# A minibinder against peptide deformylase

The site on bacterial peptide deformylase posed a mixed chemical problem. Nonpolar side chains lay among glutamates, histidines and exposed loop backbone, so a binder had to cover greasy surface without stranding charges or hydrogen-bonding groups.

Target sequence: MPVRKIVTYGQSVLEKMADPVREIDGEIIELARDMVLTMHAAPGIGLAAPQVNVSKRVITVDLSVGENPDDLIILVNPELLETDGEEVSEEGCLSVPGIHENVKRPARVRIKGLDLKGKEKVIDATGQLARVFCHEVDHINGRLFIEKLSPLKKALVKKKLKKERPTGGRE

Starting binder, 63 residues: PLSPQQRYELRRLYREFKRRREEIIEEFLEGKLTLKEFREEIRELLEQYRKKKEYFRNGKFYF

Backbone model:
């Protein structure tokens, strides 16, 4: 399967809790592969399945954008076990094009999930990796990063995004 | 100005681009690619290189 279409702000799949993966079958493996290709082609350093219109708890992360095979992380049914500290840094999202804003996130996270072979992985992350994990887990919980902005900034961003849509907030 | 991390990633990107380009040229010279396939693979390689180059130079990452 090739690069998939990325859905953007206003699509209902982005606002819903994604379904757990009950079985890592050929469809989930194909989805994950397509997500990696989509993320690398965009380019982006993270992607969640709702962003390709699939309501499943699958995330991909790659800070090198395909340049280092060891940086590719795929987690099925990811769960944040621990968070610690705070950092403020800029985030952007492929589903909220043209918007980059400062967001407060934990400085460190511990995340678990299954790899594509069904084996549990536990990852301790800091810095940008921690931030991307939080961002992608928010996606599978139906939350966009713009919901973390101050009320004024959020209103301005939402106004800008509605001007770029024909229906002004439908969906 | 570019950060040291940005400079490192851009140098790595360029080295991989050169390596991949040479591989495609070699495949074509060995008769493993038609002229049409060769042109398409080079175009795709150049497009991806340019996109990733701009991405790392910009420093505005998509999560």
């Amino acid at each position: 399967m090739p690069v998939r279409k990325i859905v953007t702000y206003g699509q209902s799949v982005l606002e819903k809790m994604a379904d757990p993966v009950r079985e890592i079958d050929g469809e989930i493996i194909e989805l994950a592969r397509d997500m990696v290709l989509t993320m690398h082609a965009a380019p982006g350093i993270g992607l969640a399945a709702p962003q390709v219109n699939v309501s499943k708890r699958v995330i991909t992360v790659d800070l090198s954008v395909g340049e280092n095979p060891d940086d590719l992380i795929i987690l099925v049914n990811p769960e944040l076990l621990e968070t610690d500290g705070e950092e403020v840094s800029e985030e952007g999202c492929l589903s909220v094009p043209g918007i980059h804003e400062n967001v407060k996130r934990p400085a460190r996270v511990r995340i678990k999930g299954l790899d594509l072979k069904g084996k549990e992985k536990v990852i301790d992350a800091t810095g940008q990796l921690a931030r991307v994990f939080c961002h992608e887990v928010d996606h599978i919980n139906g939350r966009l990063f713009i919901e973390k902005l101050s009320p004024l900034k959020k209103a301005l961003v939402k106004k800008k995004l509605k001007k770029e849509r024909p229906t002004g907030g439908r969906e | 100005p570019l950060s040291p991390q940005q400079r490192y990633e851009l140098r790595r990107l360029y080295r991989e681009f050169k390596r991949r380009r040479e591989e495609i040229i070699e495949e074509f010279l060995e008769g493993k690619l038609t002229l049409k396939e060769f042109r398409e693979e080079i175009r795709e390689l150049l497009e991806q290189y340019r996109k990733k180059k701009e991405y790392f130079r910009n420093g505005k990452f998509y999560f």

All structures and binding outcomes here were computational estimates, and none was measured. Each mutant was made from the best design so far.

## The binder's C-terminal loop

F to L at position 61 was predicted to make the binder bind worse. Binder F61 had rested on target I45, with a backbone hydrogen bond to target H100. The mutant could not be placed reliably. Since leucine offers the same backbone groups, the ring probably mattered for packing or loop shape.

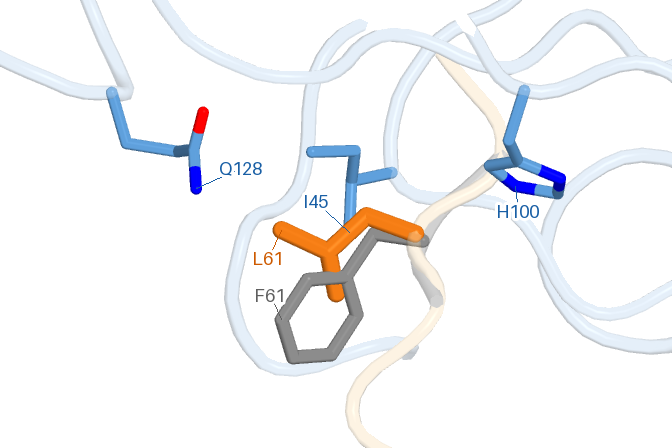
F to L at binder position 61, with the old side chain gray, the new one orange, and target I45, H100 and Q128 blue. Throughout, dashed lines are the polar contacts of just the one model drawn; the description keeps to bonds found in a majority of the models.

The mutant with Y to T at position 62 was computed to bind about as strongly as the starting design. Threonine kept the backbone hydrogen bond with target I45 and the packing on G92 and L94, lost C93 and H100, and added a hydrogen bond to the backbone of target P43. Binder R12, K51 and F56 also gained contacts, so gains may have offset losses. Tyrosine was retained.

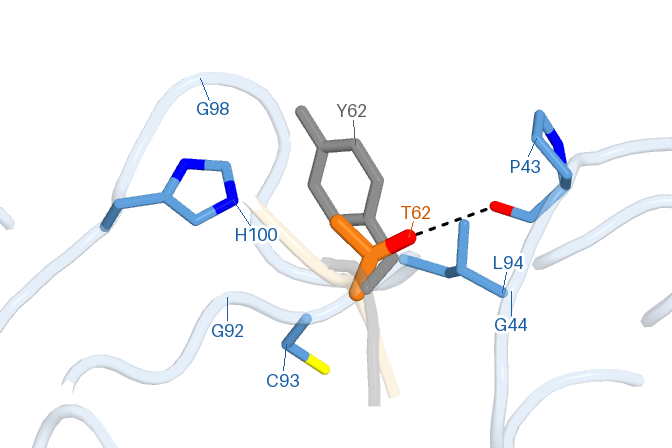
Y to T at binder position 62, with target P43, G92, C93, L94 and H100.

The predicted consequence of F to L at position 63 was weakened binding. The binder's terminal F63 had sat among target I45, E91, R131, V132 and H135, its backbone hydrogen-bonded to G92 and H135. Leucine left the binding geometry uncertain, suggesting that a smaller, nonaromatic hydrophobe filled this pocket poorly.

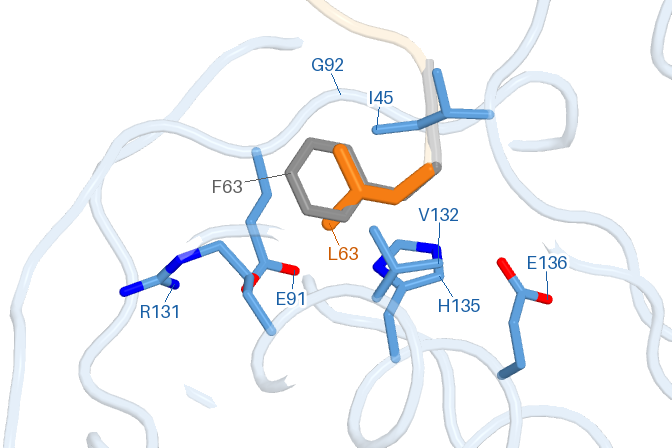
F to L at binder position 63, with target I45, E91, R131, V132 and H135.

## Helix contacts with target V65 and E67

Versus the best design so far, F to L at position 56 was expected to bind worse. F56, on the binder's second helix, had leaned against target V65. No dependable complex emerged with leucine, which may have lacked the breadth to cover that loop.

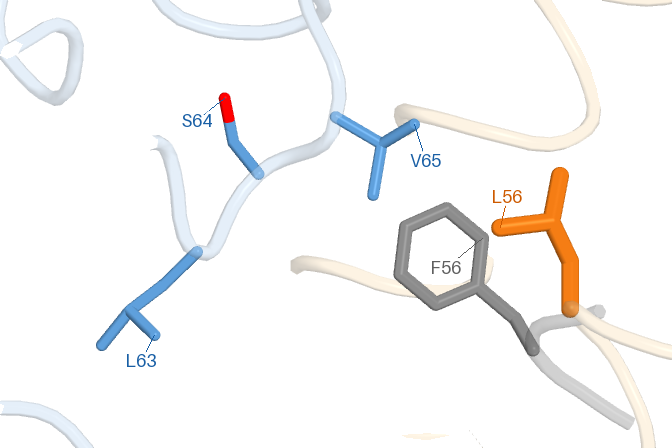
F to L at binder position 56, with target L63, S64 and V65.

With L to A at position 13, the modelled interaction lost strength. L13, on the binder's first helix, had packed against target E67, whose side chain has a nonpolar stem beneath its charge. The mutant's placement was uncertain, and a methyl group may have been too short to maintain that contact.

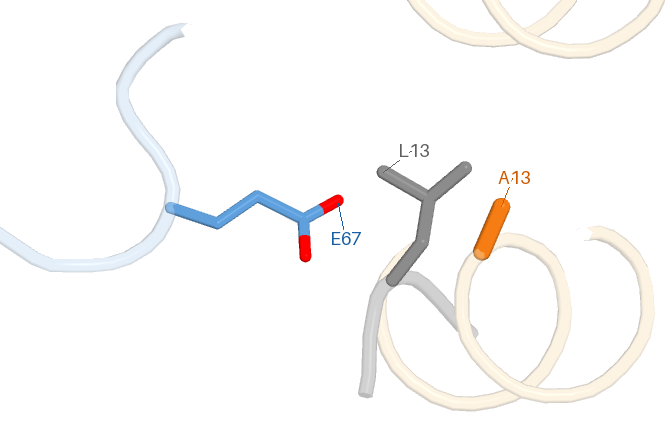
L to A at binder position 13, with target E67.

## The terminal pocket and its rim

F to D at position 63 made predicted binding far worse. No convincing arrangement replaced the phenylalanine's contacts. Aspartate would both remove the ring from target I45 and V132 and bring negative charge near target E91, a plausible reason for so large a loss.

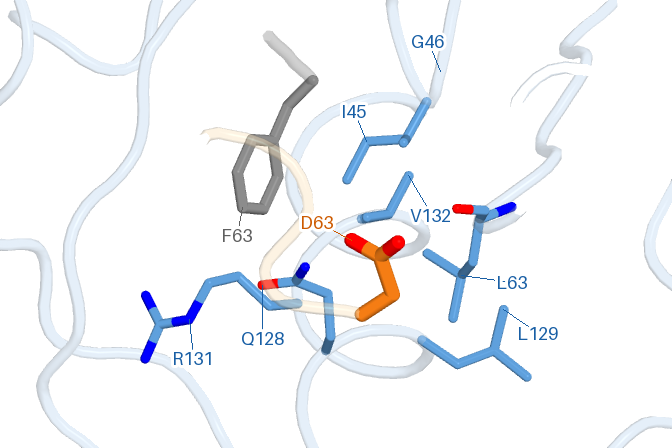
F to D at binder position 63, laid onto the earlier design's pose, with target I45, Q128, R131 and V132.

The mutant with F to H at position 63 was computed to bind less strongly than the best design so far. Histidine kept a flat ring, but the model could not seat the mutant with confidence. Aromaticity alone seemed insufficient when the ring was smaller and more polar.

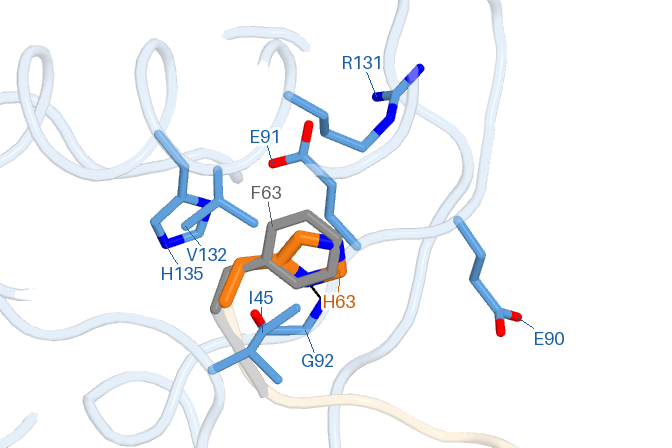
F to H at binder position 63, with target I45, E91, V132 and H135.

The expected result of F to K at position 63 was weaker binding. Lysine could in principle pair with target E91, yet no reliable structure supported that. Together, the substitutions here suggested that the pocket preferred a large nonpolar ring to a charge of either sign.

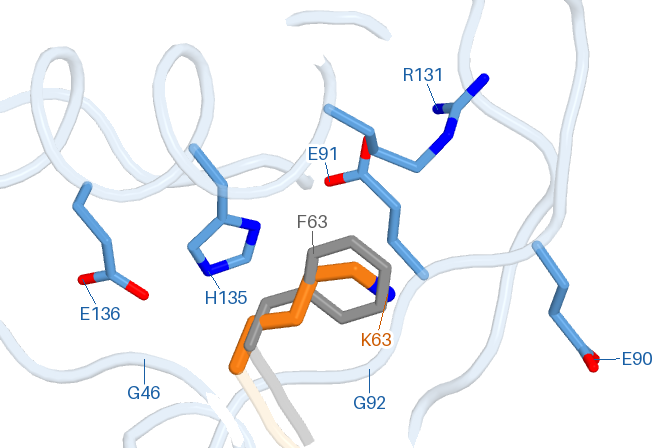
F to K at binder position 63, with target E90, E91, R131, H135 and E136.

Against the best design so far, K to Y at position 60 was predicted to bind worse. Binder K60 had formed a salt bridge with target E90 and lain against H100. The mutant's position was poorly defined, perhaps because neutral tyrosine could not replace the charge pair securing this end of the loop.

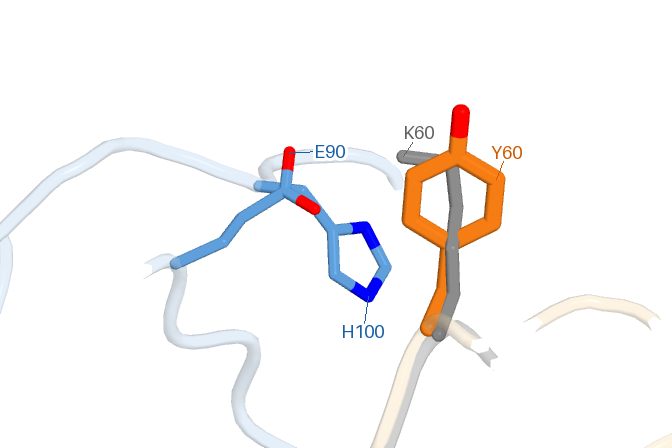
K to Y at binder position 60, with target E90 and H100.

## The helical face and the loops opposite

The computed interaction weakened with E to D at position 16. E16, on the binder's first helix, had only grazed target E67, and the mutant gave no trustworthy complex. So slight a contact did not explain the loss. The starting design remained the best so far.

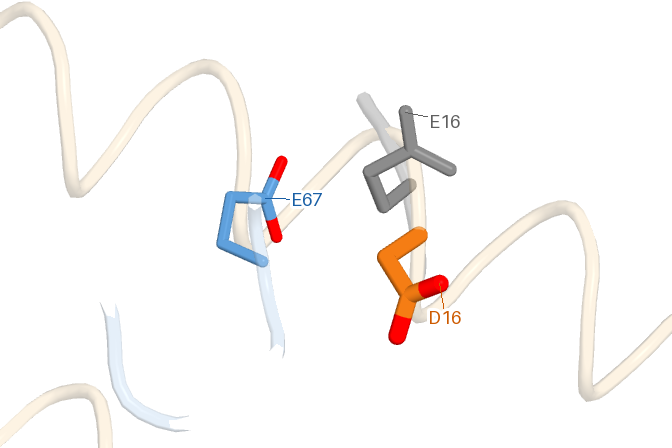
E to D at binder position 16, with target E67.

Y to M at position 55 was predicted to make the binder bind better. Y55, on its second helix, had packed on target P43, I45 and V65, and methionine kept P43 and V65. Binder Q48 gained a hydrogen bond to the backbone of target A41, while binder K51 came against target P43 and binder F56 against target S64. The slimmer, flexible side chain may have let the helix settle more comfortably. This substitution was carried forward.

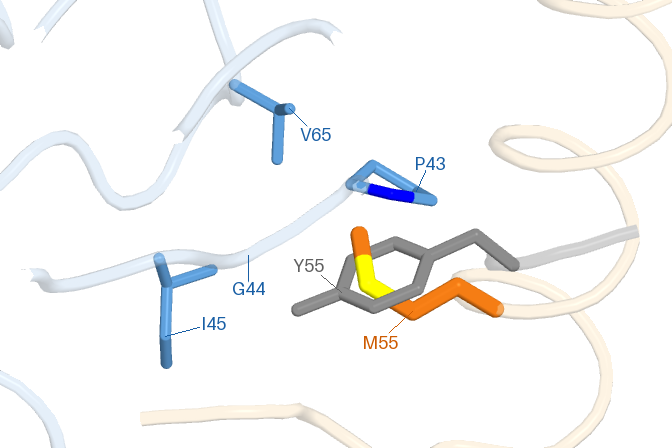
Y to M at binder position 55, with target P43, G44, I45 and V65.

The mutant with Q to I at position 48 was expected to bind about as strongly as the M55 design. On the binder's second helix, isoleucine still touched target A41 but gave up the hydrogen bond to its backbone, while binder F63 picked up target Q128. That hydrogen bond appeared replaceable. Glutamine stayed.

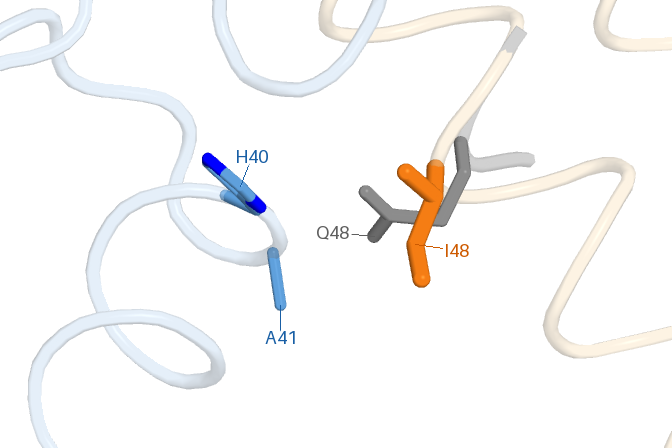
Q to I at binder position 48, with target H40 and A41.

The modelled consequence of K to W at position 51 was greatly weakened binding. K51, on the binder's second helix, had rested against target P43, and the mutant found no well-defined fit. A rigid indole was probably too bulky where the helix passed this target loop.

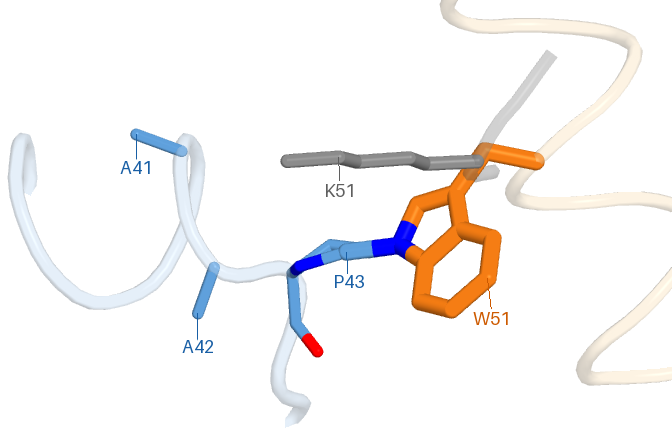
K to W at binder position 51, with target A41, A42 and P43.

Versus the best design so far, E to N at position 16 was predicted to bind far better. In the M55 design, binder E16 had packed against target E67, acid beside acid. Asparagine instead hydrogen-bonded to both the backbone and the side chain of E67. Since aspartate, of similar length, had fared poorly in the starting design, the gain probably came from trading a repelling charge for a neutral hydrogen-bond donor. N16 was carried forward alongside M55.

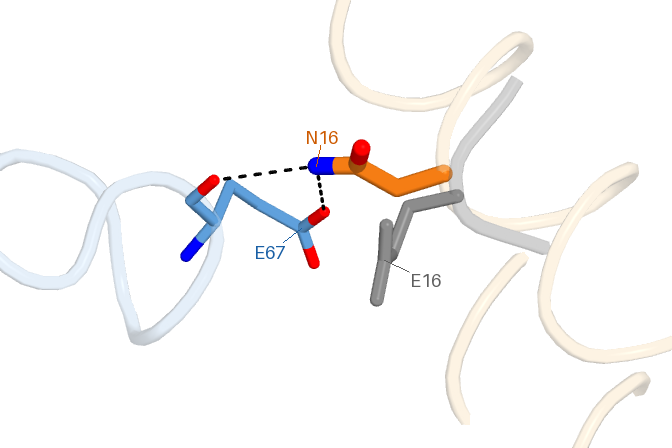
E to N at binder position 16, with target E67.

With Q to L at position 48, the computed interaction roughly kept the strength of the best design so far. Leucine lost the hydrogen bond to the backbone of target A41 but packed on both A41 and P43. As with isoleucine, nonpolar contact seemed an even trade, and glutamine was kept.

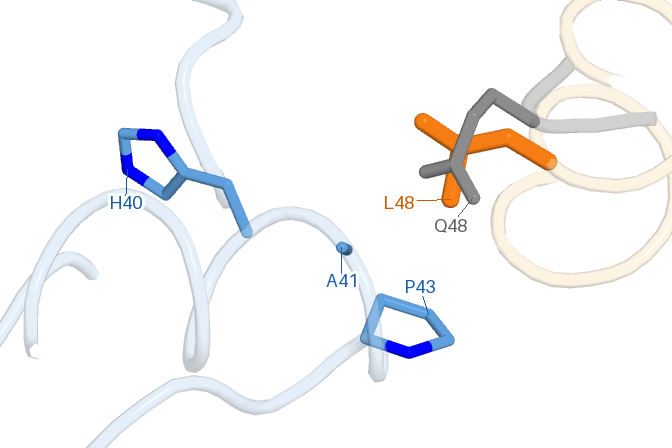
Q to L at binder position 48, with target H40, A41 and P43.

L to F at position 13 made predicted binding far worse. Phenylalanine still touched target E67, but binder N16 lost its hydrogen bond to that residue's backbone. Binder M55 also lost contact with target V65, which binder F56 picked up. The larger ring may have shifted the helices against this loop, so L13 was likely the better fit, and it stayed.

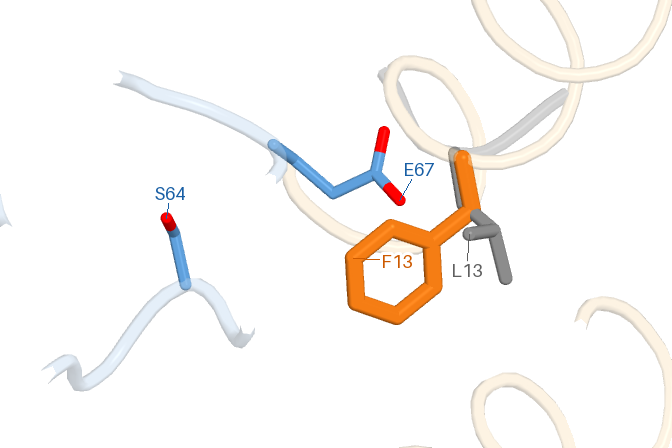
L to F at binder position 13, with target S64 and E67.

## The whole interface

The best design overall combined Y to M at position 55 with E to N at position 16. It was predicted to bind far better than the start, with a confidently modelled interface.

Final sequence: PLSPQQRYELRRLYRNFKRRREEIIEEFLEGKLTLKEFREEIRELLEQYRKKKEMFRNGKFYF

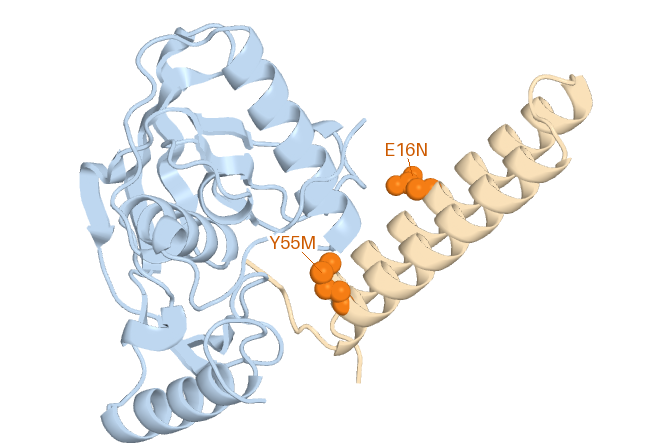
The final complex, with the target pale blue, the binder pale orange, and the substituted binder side chains N16 and M55 as orange spheres.

In the binder's terminal loop, the predictions favored phenylalanine at 63 in the pocket around target I45 and V132, another at 61, and lysine at 60 opposite target E90. Position 62 accepted tyrosine or threonine, both preserving the backbone hydrogen bond with target I45.

On the binder's helices, they favored a neutral amide at 16 and a medium-sized hydrophobe at 13 facing target E67, flexible methionine at 55 against target P43 and V65, phenylalanine at 56, and slender lysine at 51. Position 48 tolerated glutamine or an aliphatic side chain. Binder K52 formed a salt bridge with target E67 but was never varied.

The predictions argued most strongly against an acid at binder position 63 and bulky rings at 13 or 51. They also disfavored an acid at 16, trimming the side chains at 13, 56, 61 or 63, and giving up the positive charge at 60.